The target is a DUF6876 family protein from Weeksellaceae.

Target sequence: MTIHLTTTLHHFLQCNHAFWIAEFILLMQSKPEVIAEPFQVWKFLRLPNSLFQIKLEDGNRNIIIIHHKHWEVPSIYECEIWFENNVLYLPHER

Starting nanobody, numbered sequentially: QVQLVESGGGLVQAGGSLRLSCAASGFISNINSNAWYRQAPGKEREWVAAIPREGGIIRYADSVKGRFTISRDNAKNTVYLQMNSLKPEDTAVYYCNVAILDDSLDLSPYWGQGTQVTVSA

The two are predicted to dock like this:
């Protein structure tokens, strides 16, 4: 499947060396429980000890997936990214 | 366009090792990252490991962490998966994947043909 990044999101990811976020979200679309959600709210949060929380919610605050990864991402503390209609974008773009 | 060719699969006893290779050709300058996936009979394809081209972190699925190592030789445009301490549950077809971001900001995955790995008890 192909996903589209808005210009705003592309710039944000480039500035933060964080294209792995878009790639992770693309890869997760292969999971039935993920692709079944028409509106996806992806939340990324850095925790202590290089632990990184990745959470997928629907638009109604229901948690679909929650993962914790050991990750060293020096420039990102937290972000929220939305996905719908194969477009990945930042919440303030709506 | 990009073409990916996997190799290095085979039959090995439990506890053994294999090294898979994925050679990329074509328009490879736009590759953002490389990944390995696997698919066991009757199961969905699952992610195994990923290595970014730059600016990111090598990642592994929990089921292979500590046993598998992904690496890349940029001079050969080749990505490797070193698989140690193999278990029968590692039996699957292993696929190489790349993600390419084009000038239209469309991010697309590309897949190799797969290489069979069989681990006997």
């Amino acid at each position: 499947m192909t996903i589209h990044l808005t210009t705003t999101l592309h710039h944000f990811l480039q500035c933060n060396h964080a294209f792995w976020i878009a790639e992770f979200i693309l890869l997760m679309q292969s999971k039935p429980e993920v692709i079944a959600e028409p509106f996806q709210v992806w939340k990324f949060l850095r925790l202590p000890n290089s632990l990184f929380q990745i959470k997928l919610e629907d638009g109604n605050r229901n948690i679909i997936i929650i993962h914790h990864k050991h990750w060293e991402v020096p420039s990102i503390y937290e972000c929220e990214i939305w996905f719908e209609n194969n477009v990945l974008y930042l919440p303030h773009e709506r | 366009q990009v073409q990916l060719v996997e190799s290095g699969g085979g039959l090995v006893q439990a506890g053994g090792s294999l090294r898979l290779s994925c050679a990329a050709s074509g328009f490879i300058s736009n590759i953002n990252s490389n990944a390995w996936y696997r698919q066991a009979p009757g199961k969905e394809r699952e992610w195994v490991a990923a290595i970014p081209r730059e600016g990111g972190i090598i990642r592994y699925a929990d089921s292979v962490k500590g046993r598998f190592t992904i690496s890349r030789d940029n001079a050969k445009n080749t990505v490797y998966l070193q698989m140690n301490s193999l278990k029968p549950e590692d039996t699957a077809v292993y696929y190489c994947n790349v993600a390419i971001l084009d000038d239209s900001l469309d991010l697309s995955p590309y897949w190799g043909q797969g290489t069979q790995v069989t681990v006997s008890a």

Every structure and effect on binding described here was computed, not measured in an experiment.

## Candidate 1: L101R/S104G/D106Q

All three mutations fell in the binder's CDR3. Leu101 lay against target Leu5 and Phe19, while Ser104 and Asp106 hydrogen-bonded to target His4, with Asp106 also touching Thr2.

Introducing them sharply decreased predicted affinity, and the starting design remained the parent. No reliable pose emerged. A charged arginine beside two hydrophobic residues is a plausible cause, but the mutations could not be separated.

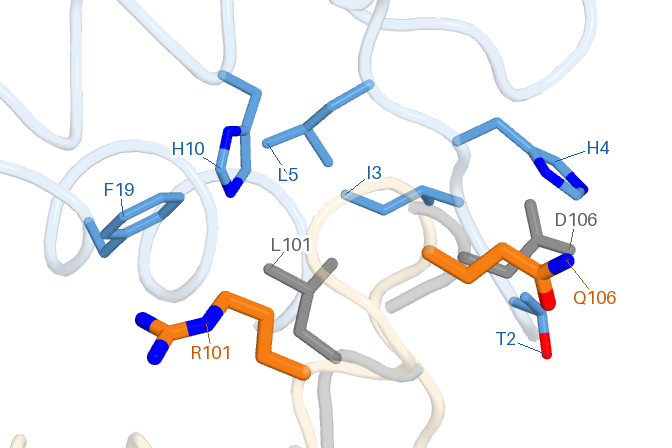
D106Q and L101R near target Thr2, His4, Leu5 and Phe19, with old side chains gray, new ones orange and target residues blue. Here and below, any dashes link polar atoms that lie close in one sampled model; some don't hold up in repeat predictions, and the text doesn't count them.

## Candidate 2: R59Y/A99Y/D106N

The binder's Arg59, in CDR2, rested on target Trp71. In CDR3, Ala99 touched target Glu23, and Asp106 met Thr2 and His4.

With these mutations, binding was expected to strengthen, and this candidate became the parent. Tyr59 settled against target Phe24 and His67, Tyr99 spanned Glu23 and Leu26, and Asn106 kept the aspartate's contacts. The two rings may have helped by covering more hydrophobic surface, though neither was tested alone.

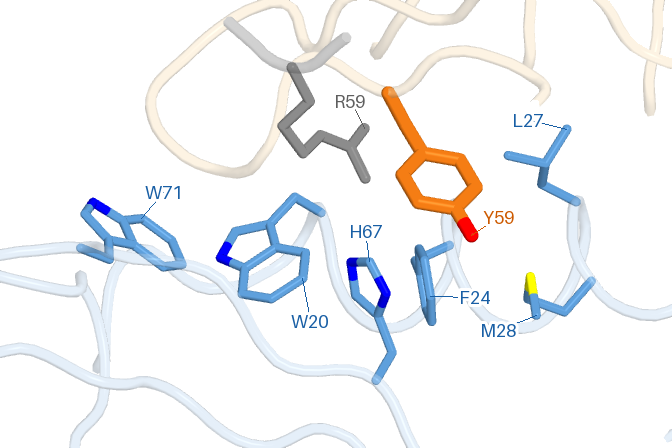
R59Y with target Phe24, His67 and Trp71.

## Candidate 3: P52Y

Pro52, in the binder's CDR2, only grazed target Trp20.

In the P52Y variant, predicted binding was weaker than in the parent, which was kept. The tyrosine reached target Trp20 and Glu23, but binder Ile57 lost target Lys69 and binder Tyr59 lost target His67. In this pose, fitting the ring apparently cost the rest of the loop more than it gained.

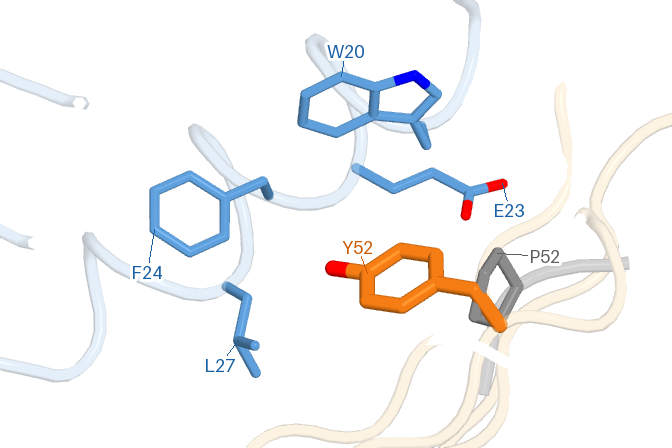
P52Y with target Trp20 and Glu23.

## Candidate 4: G55A/L107V/S108F

Gly55 in CDR2 brushed target Trp20. In CDR3, Leu107 paired its backbone with target Ile3 and nestled among Ile3, Phe19, Ala22, Glu23 and Leu26, while Ser108 hydrogen-bonded to target Thr2.

Modelled binding went down, and the mutations were dropped. Ala55 added little. Val107 kept the backbone bond and picked up target Leu5, but lost Phe19, Ala22 and Glu23. Phe108 touched Thr2 without a hydrogen bond. Valine's shorter reach and the missing hydroxyl may both have contributed.

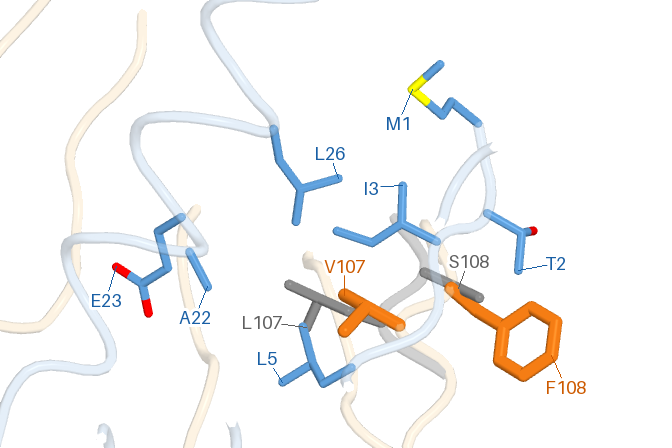
L107V and S108F with target Thr2, Ile3, Leu5, Ala22 and Leu26.

## Candidate 5: Y59D

The binder's Tyr59 leaned on target Phe24 and His67.

Predicted engagement of the target waned with Y59D, so the parent stood. The aspartate scarcely reached His67, and binder Ser33, Tyr37 and Ile57 lost contacts too. A short, charged side chain was probably a poor substitute for a ring on this aromatic patch.

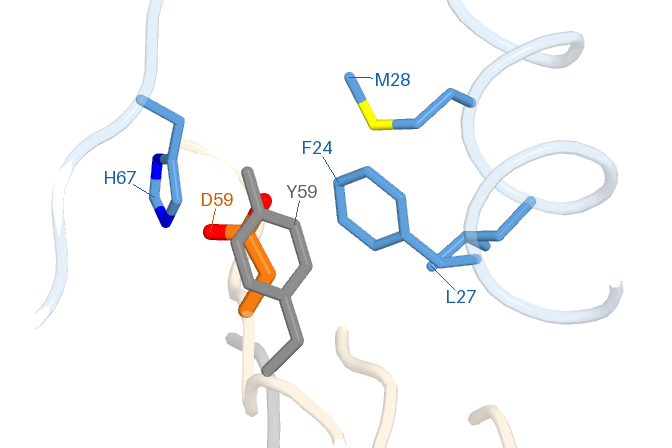
Y59D with target Phe24 and His67.

## Candidate 6: N32L/Y59R/P109S

Asn32 in CDR1 touched target Phe19 and Glu23, Tyr59 sat against target Phe24 and His67, and Pro109 in CDR3 met target Met1.

Relative to the parent, computed binding improved, and all three mutations were carried forward. The pose shifted. Leu32 kept the asparagine's partners, Arg59 returned to target Trp71, and Ser109 only skimmed Met1 and Leu26. Binder Glu44 gained a salt bridge to target Lys31, and binder Asp62 a hydrogen bond to target His70. Leucine likely suited Phe19 better, but the shift made credit hard to assign.

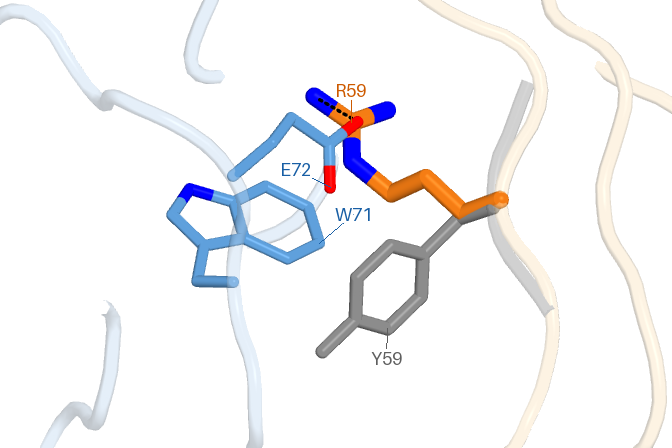
Y59R with target Trp71 and Glu72, the old binder laid onto the new pose.

## Candidate 7: S33F/L101N/S108R

The binder's Ser33, in CDR1, hydrogen-bonded to target Glu23, and Ser108 did the same to target Thr2. Leu101 covered target Leu5 and Phe19.

Introducing these mutations greatly decreased predicted affinity, and they were discarded. The complex could not be modelled with confidence. Two small hydrogen-bonding residues had become bulky and a hydrophobic one polar, and any of these changes could have been responsible.

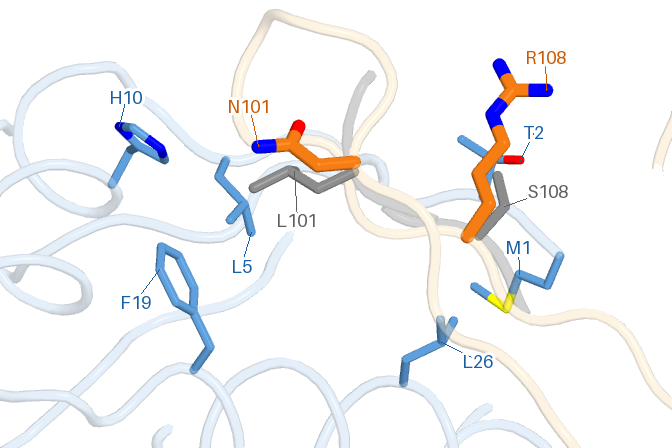
L101N and S108R near target Thr2, Leu5 and Phe19, the variant laid onto the parent's pose.

## Candidate 8: L32Y/I57L/S109T

The binder's Leu32 contacted target Phe19 and Glu23. Ile57 had no steady partner, and Ser109 lightly touched target Met1 and Leu26.

With this set applied, binding was expected to weaken greatly, leaving the parent in place. Tyr32 kept only Phe19, Leu57 grazed target Val73, and Thr109 rested on Leu26. Binder Asp62 lost target His70, and binder Leu101 lost target Leu5. These modest changes did not clearly explain so large a drop.

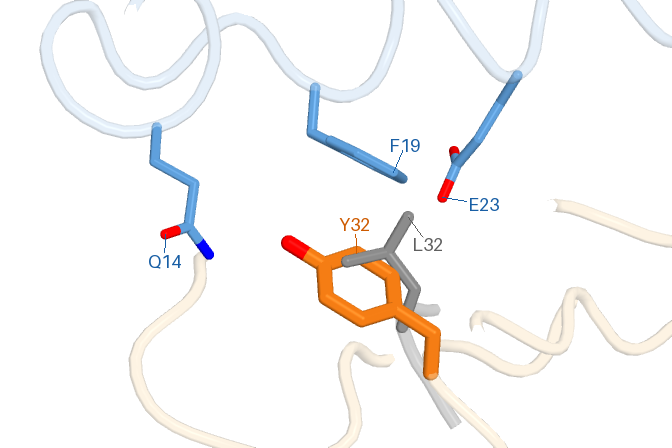
L32Y with target Phe19 and Glu23.

## Candidate 9: Y99W/L107I/S108A

In CDR3, Tyr99 lay across target Glu23 and Leu26, Leu107 fitted against target Ile3, Ala22 and Leu26, and Ser108 hydrogen-bonded to target Thr2.

This variant's predicted binding was far weaker than the parent's, and it was set aside. Trp99 kept only Leu26. Ile107 held its backbone bond but traded side-chain contact with Ile3 and Ala22 for Leu5, and Ala108 lost the hydrogen bond. The pose shifted, breaking contacts with target Lys31, His70 and Trp71, though binder Ile57 picked up the last. Shape seemed to matter here beyond hydrophobicity alone.

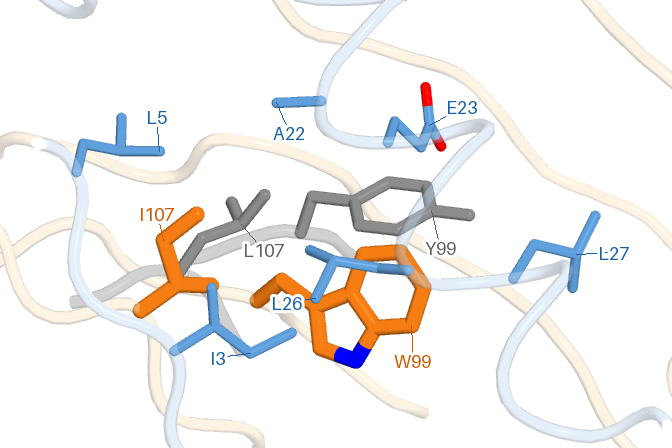
L107I and Y99W with target Ile3, Leu5, Ala22, Glu23 and Leu26.

## Candidate 10: R59L

The binder's Arg59 lay against target Trp71.

Modelled binding went down with R59L, and the arginine stayed. Leucine hardly reached the tryptophan. Arginine's length and flat, positively charged tip probably suited both the ring and the neighboring target Glu72.

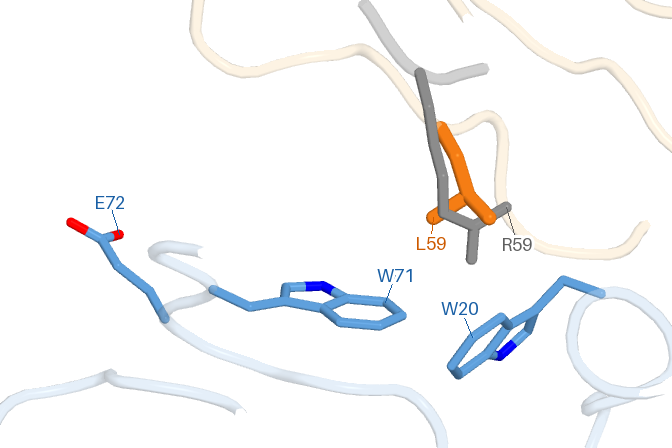
R59L with target Trp71 and Glu72.

## Candidate 11: P52Y

In the current parent, the binder's Pro52 had no steady contact with the target.

Predicted engagement intensified with P52Y, and this candidate became the parent. Tyr52 met target Trp71. Binder Glu54 gained contact with target His17, while binder Tyr99 and Ser109 hydrogen-bonded to the backbones of target Glu23 and Met1, respectively. A few contacts went, including the salt bridge to target Lys31. The same mutation had lowered predicted binding in candidate 3, so the intervening pose shift likely gave the ring a better place to sit.

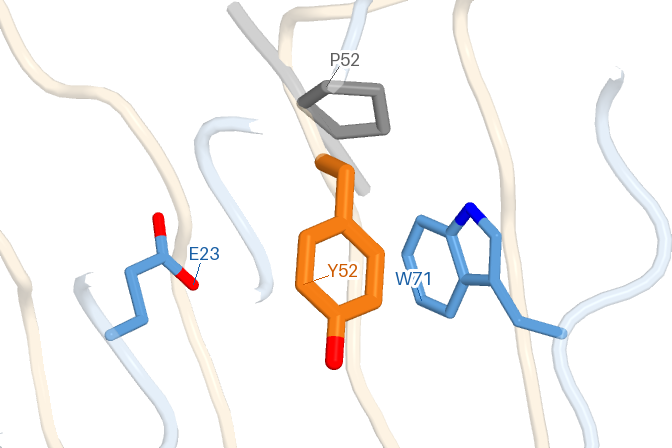
P52Y with target Glu23 and Trp71.

## Candidate 12: Y99R

The binder's Tyr99 covered target Glu23 and Leu26 and hydrogen-bonded to the Glu23 backbone.

Relative to the parent, computed binding was about unchanged, and the tyrosine was retained. Arg99 formed a salt bridge with Glu23 and touched target Leu27, giving up Leu26 and the backbone bond. The charge pair seemingly made up for those losses and no more.

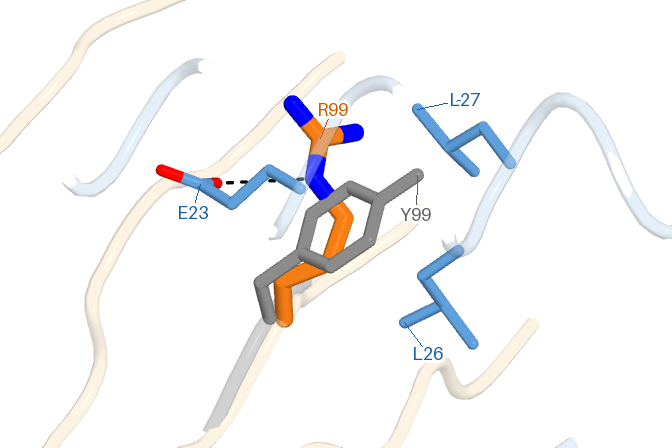
Y99R with target Glu23, Leu26 and Leu27.

## Candidate 13: L32N

The binder's Leu32 rested on target Phe19.

Restoring the original asparagine decreased predicted affinity, so leucine stayed. Asn32 hydrogen-bonded to target Glu23 but left Phe19. This single change suggested that covering the ring was worth more than an extra polar bond, which has to compete with water.

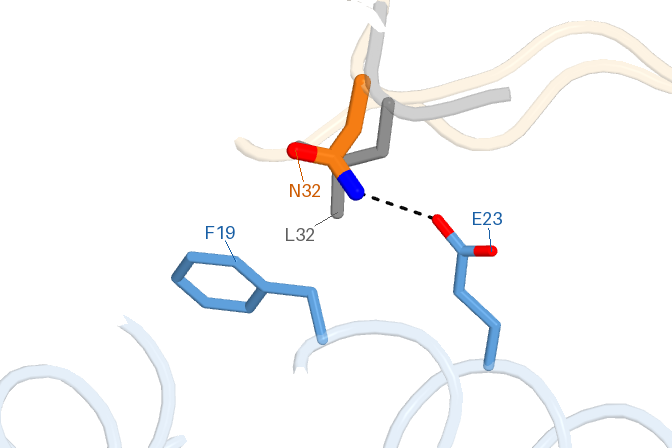
L32N with target Phe19 and Glu23.

## Candidate 14: Y52W/E54Q/L107N

In CDR2, Tyr52 touched target Trp71, and Glu54 lay against target His17 and Phe19, hydrogen-bonding to the Phe19 backbone. Leu107 sat among target Ile3, Ala22 and Leu26.

With these mutations, binding was expected to weaken drastically, and the parent was kept. No dependable pose was found. A polar asparagine in a hydrophobic pocket was a likely culprit, though the CDR2 changes could also have contributed.

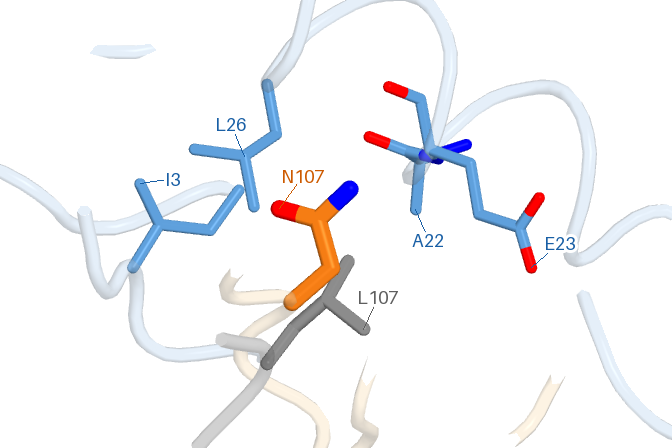
L107N near target Ile3, Ala22 and Leu26, the variant laid onto the parent's pose.

## Candidate 15: Y99G/L105G/S109E

Tyr99 spanned target Glu23 and Leu26. Also in CDR3, Leu105 paired its backbone with target Leu5 and touched Leu5, Thr7 and His10, while Ser109 paired with target Met1 and touched Leu26.

In this variant, predicted binding was much weaker, and nothing was carried forward. Glu109 kept the serine's contacts, but Gly99 scarcely met Glu23 and Gly105 retained only its backbone bond. Removing two large side chains probably left surface uncovered and made the loop floppier.

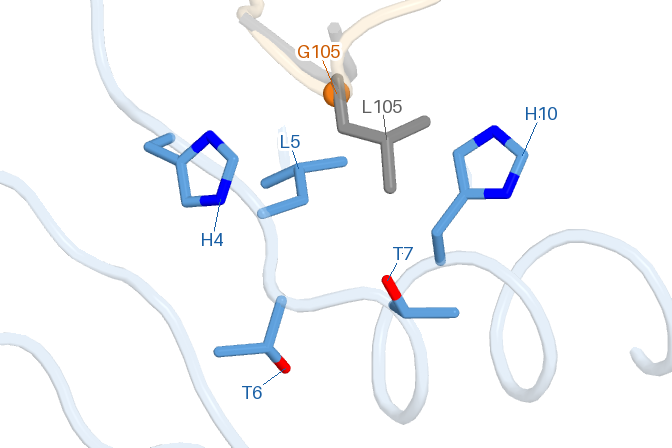
L105G with target Leu5, Thr7 and His10.

## Candidate 16: L105T/L107W/S109D

The binder's Leu105, Leu107 and Ser109 made backbone hydrogen bonds to target Leu5, Ile3 and Met1, respectively. Their side chains faced a surface running from target Thr7 and His10 to Ala22 and Leu26.

Modelled binding went down steeply, and the parent stood. There was no trustworthy pose to inspect. Tryptophan may have overfilled the pocket, while threonine and aspartate brought more polarity to a largely hydrophobic face.

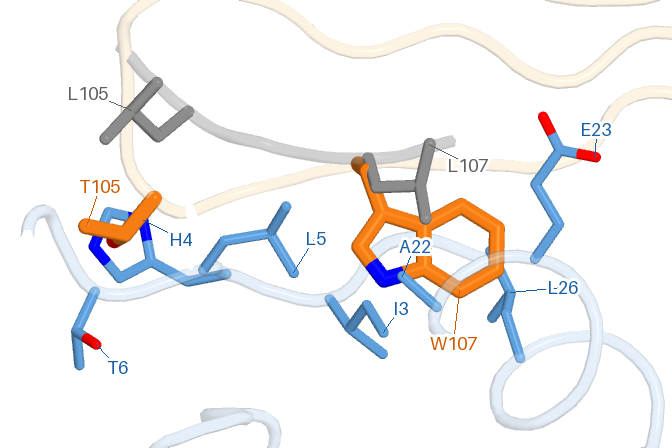
L107W and L105T near target Ile3, Leu5, Ala22 and Leu26, the variant laid onto the parent's pose.

## Candidate 17: L32I/Y52D/Y99V

The binder's Leu32 contacted target Phe19, Tyr52 contacted target Trp71, and Tyr99 contacted target Glu23 and Leu26.

Predicted engagement waned, and the mutations were not kept. Ile32 only brushed Phe19 and Glu23, and Val99 lost Leu26 and the hydrogen bond to Glu23. Asp52 left Trp71 and placed a negative charge near Glu23. Lost packing and charge repulsion probably both played a part.

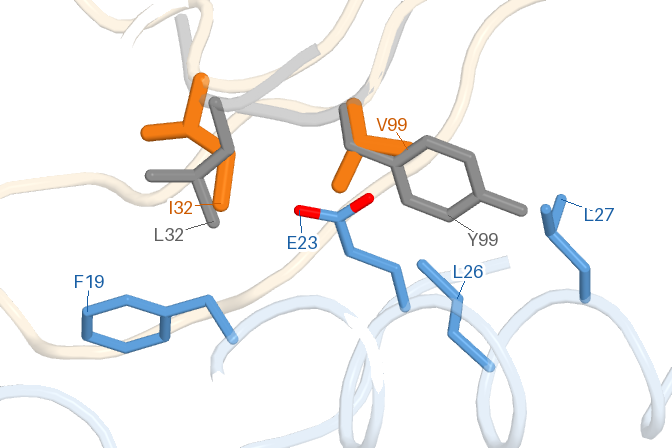
Y99V and L32I with target Phe19, Glu23 and Leu26.

## The final design and what the target wants

Candidate 11 was the best overall, with far better predicted binding than the start and a confidently modelled interface. It carried N32L/P52Y/A99Y/D106N/P109S.

Final sequence: QVQLVESGGGLVQAGGSLRLSCAASGFISNILSNAWYRQAPGKEREWVAAIYREGGIIRYADSVKGRFTISRDNAKNTVYLQMNSLKPEDTAVYYCNVYILDDSLNLSSYWGQGTQVTVSA

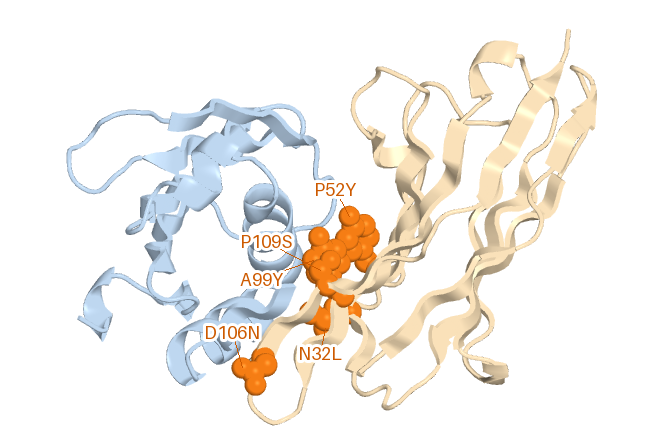
The final complex, with the target pale blue, the binder pale orange and side chains that differ from the start as orange spheres.

The predictions favor a CDR3 that runs along the target's first strand, with binder positions 105, 107 and 109 pairing backbone to backbone with target Leu5, Ile3 and Met1. Leucines at binder positions 101, 105 and 107 cover the adjacent, mostly hydrophobic surface, while Asn106 and Ser108 hydrogen-bond to target His4 and Thr2. Every candidate that replaced one of those leucines or Ser108 fared worse, although always alongside other mutations.

On the target's helix, the predictions favor leucine at binder position 32 against Phe19, with binder Ser33 bonding to Glu23 and binder Glu54 meeting His17 and Phe19. Position 99 suits a long side chain that can both pack and bond to Glu23, with tyrosine and arginine about equal. Around target Trp71, they favor binder Tyr52 and Arg59, the arginine also forming a salt bridge with target Glu72. The tyrosine's benefit depended on the pose.

They argue against shortening position 59, putting polar or differently shaped side chains in place of the CDR3 leucines, placing negative charge near target Glu23, and giving up the cover on target Phe19 for a hydrogen bond.